A glutamate on one helix marks the target site, with nonpolar side chains nearby and a second glutamate on another helix. The target is a substrate-binding family protein from Rhizobium subbaraonis, possibly just one domain, and the binder is a nanobody. Every structure and binding effect here comes from computation, not measurement.

Target: MKDKDLTVSTVRLAPDRFVVFVDGPDAYAPYAVLHEAGVKRTAYETVTDGTIVKRPDWEELTNLDGDVLLYVSASGFESGPDDALEKQVTENPLWQLLPAVQAGRAHRVDRGPWQSFHGISSANRILDDVERYILADE

Starting nanobody: QVQLVESGGGLVQPGGSLRLSCVASGFTDPIGILNWFRQAPGKEREFVAGVIRSLSLNYYADSVKGRFTVSRDDAKNTVYLQMNSLKPEDTGVYYCKRYGVTRESNLWGQGTQVTVSS

Folding the sequences together gives this model.
Amino acid sequence: MKDKDLTVSTVRLAPDRFVVFVDGPDAYAPYAVLHEAGVKRTAYETVTDGTIVKRPDWEELTNLDGDVLLYVSASGFESGPDDALEKQVTENPLWQLLPAVQAGRAHRVDRGPWQSFHGISSANRILDDVERYILADE
Amino acid sequence: QVQLVESGGGLVQPGGSLRLSCVASGFTDPIGILNWFRQAPGKEREFVAGVIRSLSLNYYADSVKGRFTVSRDDAKNTVYLQMNSLKPEDTGVYYCKRYGVTRESNLWGQGTQVTVSS
């Protein structure tokens, strides 16, 4: 930890299974930006093959054991049922056991740049999130 | 000690061109993510242009699109900003910023002055 070996988990919330975009040679653009910035993912979230996504269930969620957790709601841009799903997930005891949650380092990020990457507005917003939530200060 | 050093600024007439350089020293890795910013007197620093190496993505603020071009020379660990068709409103101090998750990889340069005046 003192040598900035901080690891980051990411997850998109969904009604029946979680969605984890992995760090790997074919990573989806927002997560390739994380890699390029030097963000380290957990072993579960790092691949050497062409895998782009994993879909863990609640039992597998404990693999998201990064020091920081960035999460994206399952919902679109609308209020209502999606707020209820997010609350249901984040209040679940298994969510509460995640190291980043216990440390107060689980942060919600905007779905736009993280799910619909398109150029300048997405890149700079992802970089802002990296600085805000991940950058270590010694 | 790692650092970013901008160069290539100067005084130029409207319509002229300048090429800025951002050289990373003390690094062994290529610059992966770098943005150019500028700050005019009395104004906030604003985004100008950027590059993400792994995505082969160059991107620009609307105010400079079509006039400015970012390029990289990985062998020299340098990012360039070619500025054409310069206008007085392009005047300011230009900074490069490398993005990373440590203080050593998340750096601002010291800036280089660009002045466009008749």

Numbering runs sequentially along each chain, not by an antibody scheme. Each variant is compared with the parent, the best design so far.

The binder's Ser54 in CDR2 hydrogen-bonds to that first glutamate, Glu36, while Tyr99 in CDR3 rests on the target's Leu127 and Glu131. Would ordering S54T with Y99N give me a better binder?

Prediction: No, a far worse one, with no reliable pose. Asparagine may be too small and polar to cover the leucine, but the two replacements cannot be judged separately.

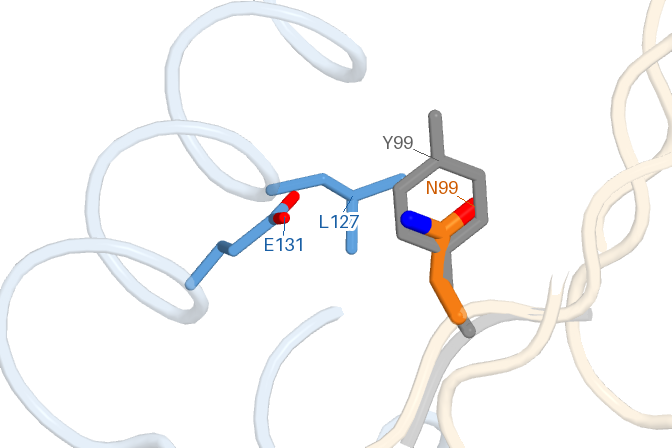
Y99N beside Leu127 and Glu131, with the old side chain gray, the new one orange and target residues blue. Dashes in these pictures mark polar contacts in a single prediction; the discussion ignores those that don't recur across predictions.

Arg53 in CDR2 forms a salt bridge with the target's Glu36. Is the R53N variant a poorer binder than the parent?

Prediction: No, it is better, and becomes the parent. Asn53 only grazes Glu36, but the binder's Leu55 gains the target's Val33, and Tyr59 hydrogen-bonds to the target's Asn124. The shorter side chain may let CDR2 settle more favorably.

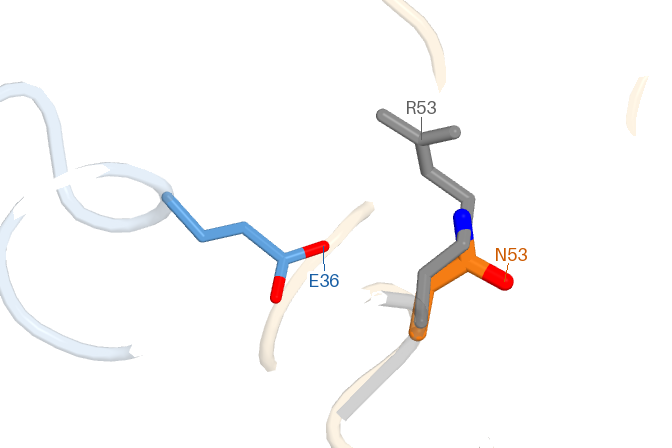
R53N beside the target's Glu36.

Ile33 in CDR1 lies against the target's Glu36, Ala37 and Leu127. In CDR3, Gly100 brushes Ala37 and Leu135, Arg103 meets Glu138, and Asn106 hydrogen-bonds to Glu131 and touches Leu135. Should I33Q, G100V, R103G and N106D together be avoided?

Prediction: Yes, binding drops sharply, and no dependable pose emerges. Glutamine puts a polar group on a largely nonpolar patch, and aspartate could repel Glu131, though neither is tested alone.

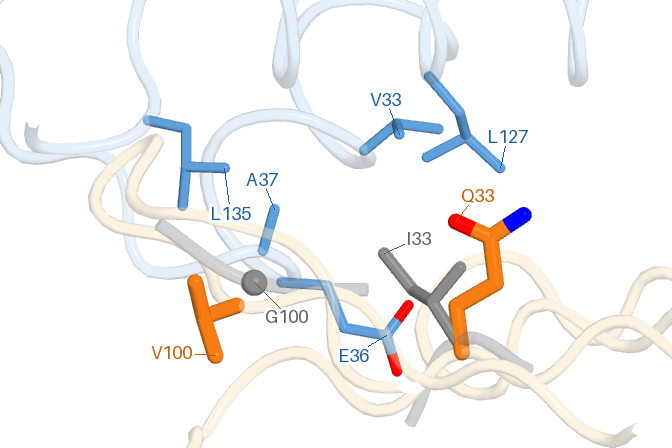
I33Q and G100V, laid onto the parent's pose, near the target's Glu36, Ala37, Leu127 and Leu135.

The binder's Asn53 skims the target's Glu36 and Ser54 hydrogen-bonds to it, while Arg103 contacts Glu138 and Asn106 contacts Glu131 and Leu135. Will the target be bound less tightly after N53Y, S54K, R103N and N106M?

Prediction: Yes, much less tightly, and the pose is uncertain. Larger residues may crowd CDR2, and methionine cannot reproduce asparagine's side-chain hydrogen bond.

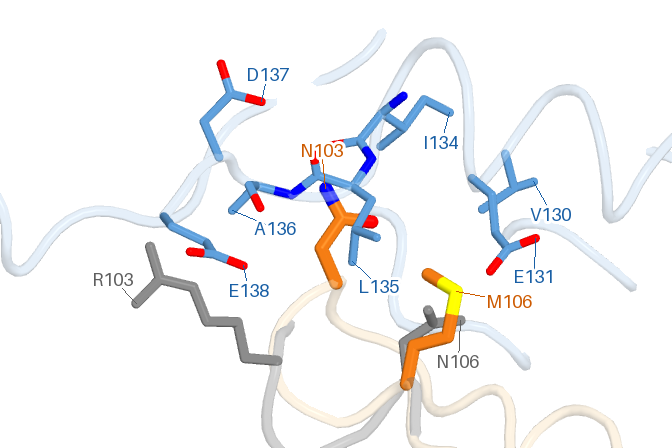
R103N and N106M, laid onto the parent's pose, near the target's Glu131, Leu135 and Glu138.

Leu55 in CDR2 covers the target's Ala29, Val33 and Phe117. Would ordering L55M improve on the parent?

Prediction: No, it binds far worse. Met55 keeps Ala29 and Phe117 but loses Val33. The binder's Ile52 also shifts from Val33 to Glu36, and Tyr59 loses its hydrogen bond to Asn124. With these neighbors, methionine seems to seat the loop poorly.

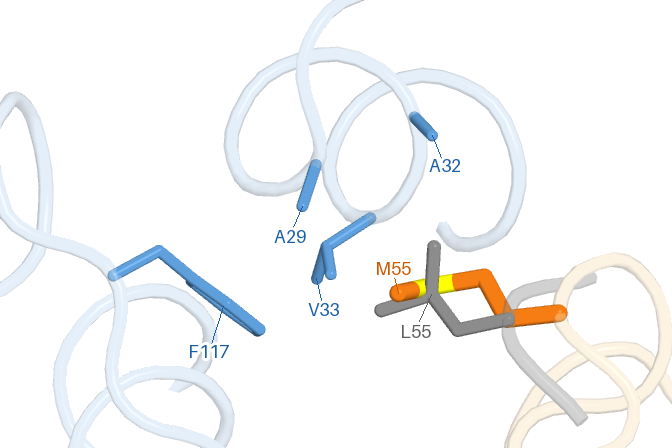
L55M among the target's Ala29, Ala32, Val33 and Phe117.

In CDR3, Lys97 makes a salt bridge with the target's Glu131, and Tyr99 covers Leu127 and Glu131. Is the variant with K97R and Y99K a poorer binder?

Prediction: Yes, far poorer, with no trustworthy pose. Extra positive charge might seem to suit a glutamate, but losing the aromatic ring or fitting a bulkier arginine may cost more.

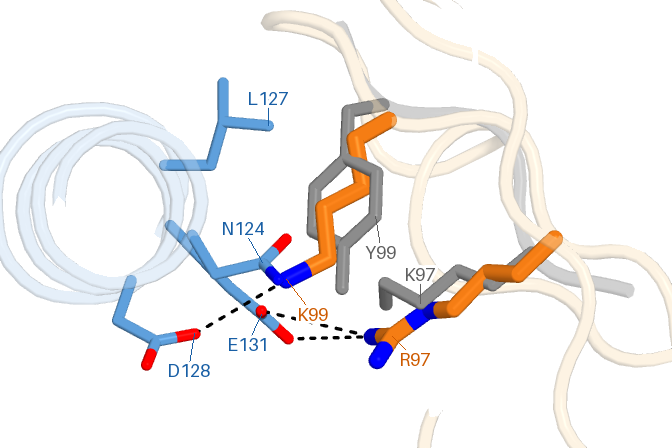
Y99K and K97R near the target's Leu127, Asp128 and Glu131.

The binder's Ser54 hydrogen-bonds to the target's Glu36, and Gly100 lightly meets Ala37 and Leu135. Should S54R with G100Y be avoided?

Prediction: Yes, binding falls steeply. Arg54 reaches the backbone of the target's Gly24 and Pro25, and Tyr100 lies on Ala37 and Gly38. However, Leu55 loses Val33 and Tyr59 loses its bond to Asn124, suggesting that the added bulk displaces existing contacts.

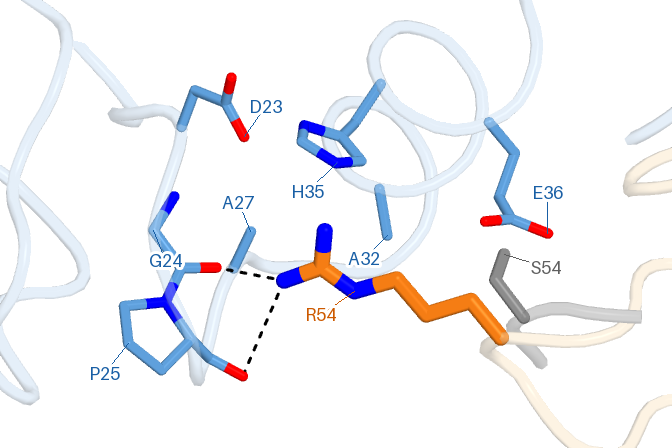
S54R near the target's Gly24, Pro25, Ala32 and Glu36.

Gly32 in CDR1 scarcely reaches the target's Glu36, which Ser54 hydrogen-bonds. Leu55 covers the target's Ala29, Val33 and Phe117, while Tyr59 lies on Ile120 and Ala123 and bonds to Asn124. Will the target be bound less tightly after G32R, S54A, L55M and Y59G?

Prediction: No, more tightly, and this is the new parent. Arg32 forms a salt bridge with Glu36 and a hydrogen bond to its backbone, while Ala54 simply rests against it. Met55 spreads over the target's Ala29, Ala32, Val33, Glu36 and Phe117. Gly59 gives up nearly all contact, but the binder's Leu57 picks up Ile120. No single replacement can take the credit, and since L55M fared badly alone, methionine's fit probably depends on its neighbors.

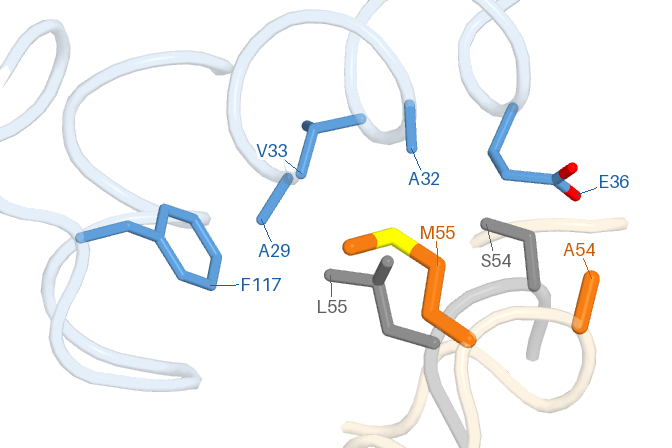
L55M and S54A beside the target's Ala29, Ala32, Val33, Glu36 and Phe117.

The binder's Arg32 pairs with the target's Glu36, and Met55 spans the patch from Ala29 to Phe117. Leu57 contacts Phe117, Gly119 and Ile120, and Gly59 brushes Ile120. Would ordering R32D, M55L, L57Y and G59Y give me a better binder?

Prediction: No, a much worse one. Asp32 sets a negative charge beside Glu36, which probably repels it. Leu55 keeps only Ala29 and Phe117, and Tyr57 only Gly119. Tyr59 regains Ile120 and Ala123, apparently too little to compensate.

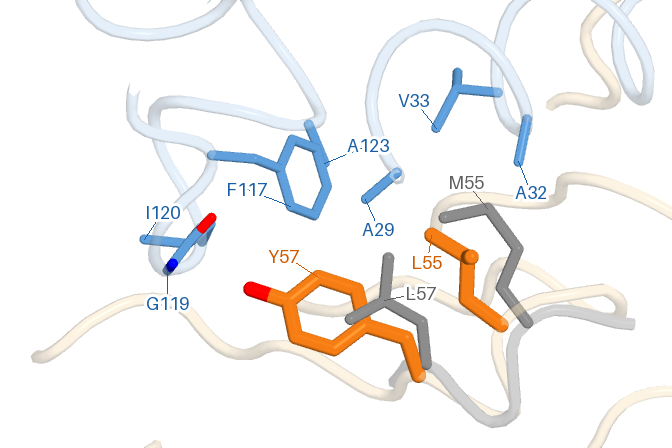
M55L and L57Y near the target's Ala29, Val33, Phe117, Gly119 and Ile120.

Ile52 in CDR2 leans on the target's Glu36, while Ser105 in CDR3 has no lasting target contact. Is the variant with I52L and S105G a poorer binder?

Prediction: Yes, much poorer. Leu52 moves to the target's Val33 and Ala123, and Gly105 makes no steady contact. Arg32 loses its salt bridge and Asn106 its hydrogen bond to Glu131, so the hold on both glutamates appears to loosen.

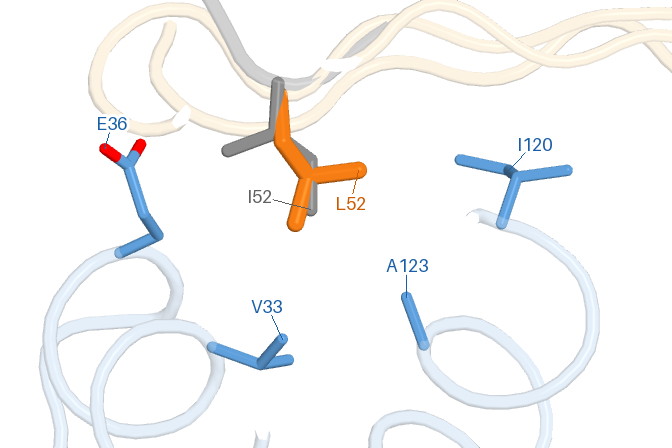
I52L among the target's Val33, Glu36, Ile120 and Ala123.

The parent still has Ile52 against the target's Glu36. Should I52L on its own be avoided?

Prediction: Yes, binding drops, though less severely. Leu52 contacts the target's Val33, Ile120 and Ala123, but the Arg32 salt bridge again breaks, and Met55 loses Val33 and Glu36. Leucine's different branching probably shifts its neighbors. The comparison also suggests that S105G does harm of its own, perhaps by loosening CDR3.

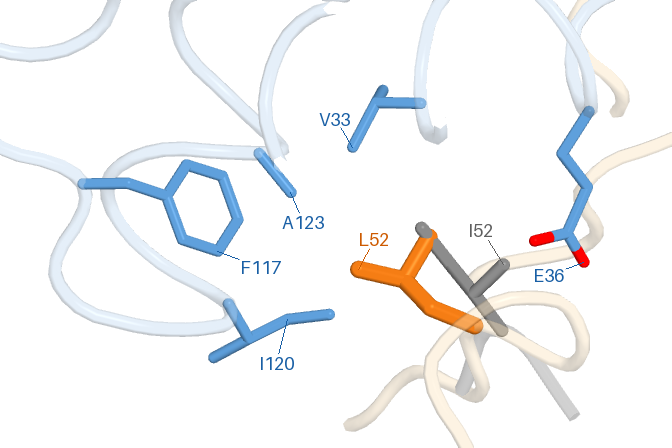
I52L near the target's Val33, Glu36, Phe117, Ile120 and Ala123.

In CDR3, Gly100 grazes the target's Ala37, Val130 and Leu135, and Arg103 lies against Glu138. Will the target be bound less tightly after G100K and R103Y?

Prediction: Yes, less tightly. Lys100 hardly reaches Ala37, Tyr103 only skims the target's Lys2, and Asn106 loses Leu135. The binder's Val101 gains a backbone hydrogen bond to Ala37, but the new side chains seem to offer little in place of the Glu138 contact.

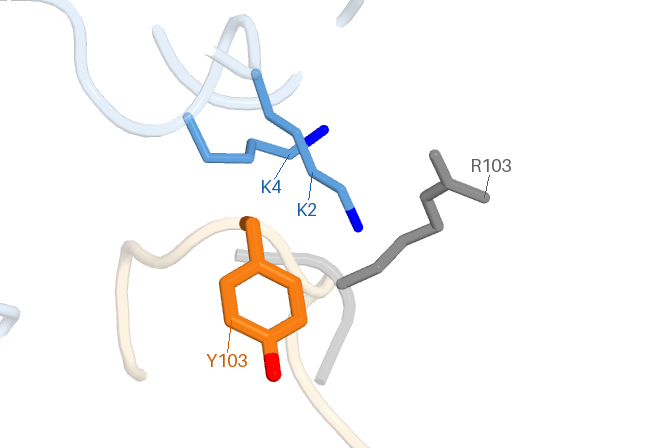
R103Y near the target's Lys2 and Lys4, with the parent laid onto the new pose.

The binder's Ala54 rests on the target's Glu36, and Tyr99 on Leu127 and Glu131. Would ordering A54S with Y99F give me a better binder?

Prediction: No, a worse one. Ser54 hydrogen-bonds to Glu36 and Phe99 adds Ala37 and Val130, while Val101 loses Ile134 and Asn106 sits less closely against Glu131. These mixed changes do not clearly explain the decline.

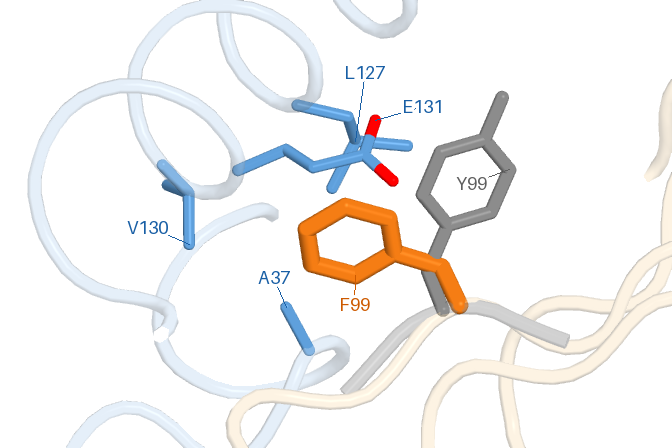
Y99F among the target's Ala37, Leu127, Val130 and Glu131.

Ser56 in CDR2 has no steady target contact, and Thr102 in CDR3 just brushes the target's Lys4 and Leu135. Is the variant with S56G and T102E a poorer binder?

Prediction: No, it is better, and takes over as parent. Neither new residue holds a lasting contact. The binder's Val101 gains a backbone hydrogen bond to Ala37 and trades Ile134 for Leu135, but the G100K and R103Y variant did that too. The benefit may come from loop shape, which the contacts leave unexplained.

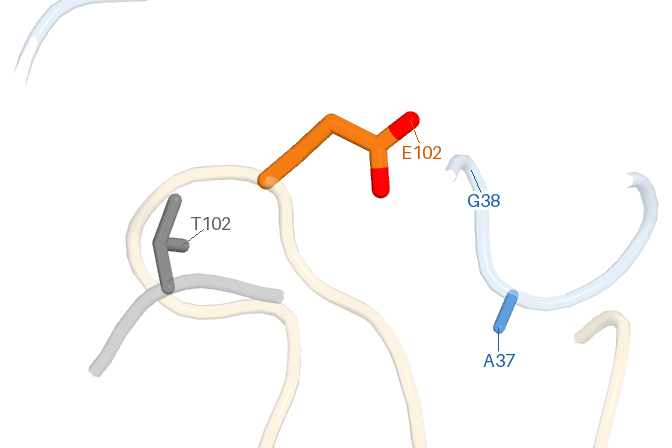
T102E near the target's Ala37 and Gly38, with the parent laid onto the new pose.

Met55 in CDR2 covers the target's Ala29, Ala32, Val33, Glu36 and Phe117. Should M55F be avoided?

Prediction: Yes, binding drops heavily. Phe55 keeps the nonpolar partners but loses Glu36. That small change hardly accounts for the loss, though a rigid ring may fit this patch less well than a flexible chain.

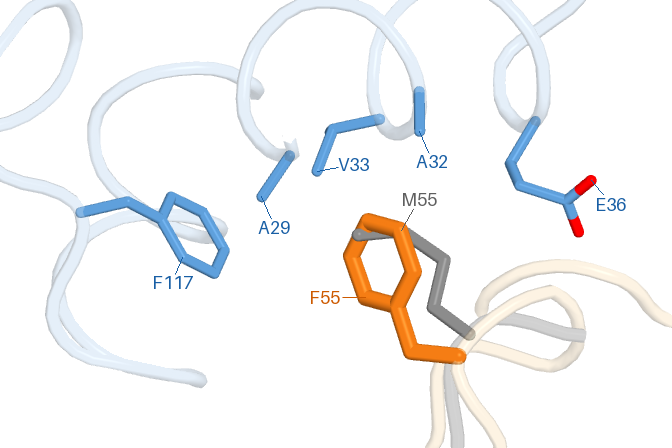
M55F among the target's Ala29, Ala32, Val33, Glu36 and Phe117.

The best design overall carries G32R, R53N, S54A, L55M, S56G, Y59G and T102E. It is predicted to bind far better than the start, with a confidently modelled interface.

Final nanobody: QVQLVESGGGLVQPGGSLRLSCVASGFTDPIRILNWFRQAPGKEREFVAGVINAMGLNGYADSVKGRFTVSRDDAKNTVYLQMNSLKPEDTGVYYCKRYGVERESNLWGQGTQVTVSS

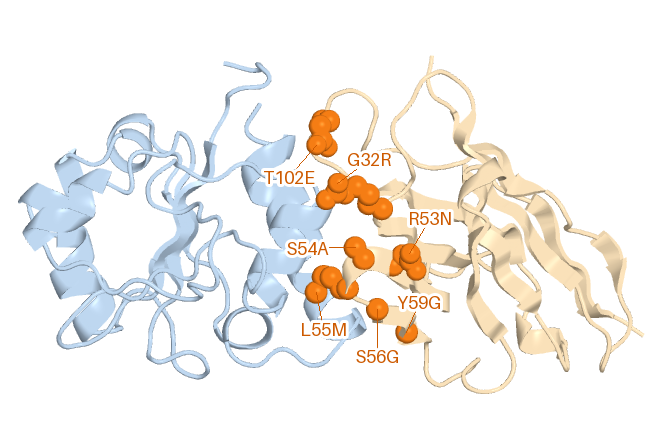
The final complex, with the target pale blue, the binder pale orange and side chains that differ from the start as orange spheres.

So what does this target want from a binder? Around its Glu36, the predictions favor arginine at binder position 32, isoleucine at 52 and small residues at 53 and 54. The nonpolar surface around its Val33, Phe117, Ile120 and Leu127 suits Ile33, Phe47, Leu57 and Met55, with methionine favored only alongside the replacements that accompanied it.

The best model also keeps the binder's Lys97 and Asn106 as polar partners for Glu131, Tyr99 over Leu127, Asn35 bonded to Asn124, and Val101 against the target's Gly38, Val39 and Leu135.

The predictions argue against leucine at 52 and phenylalanine at 55. Less certainly, because these were tried only in combinations, they disfavor an acid at 32, bulk at 54 or 100, and replacing Tyr99.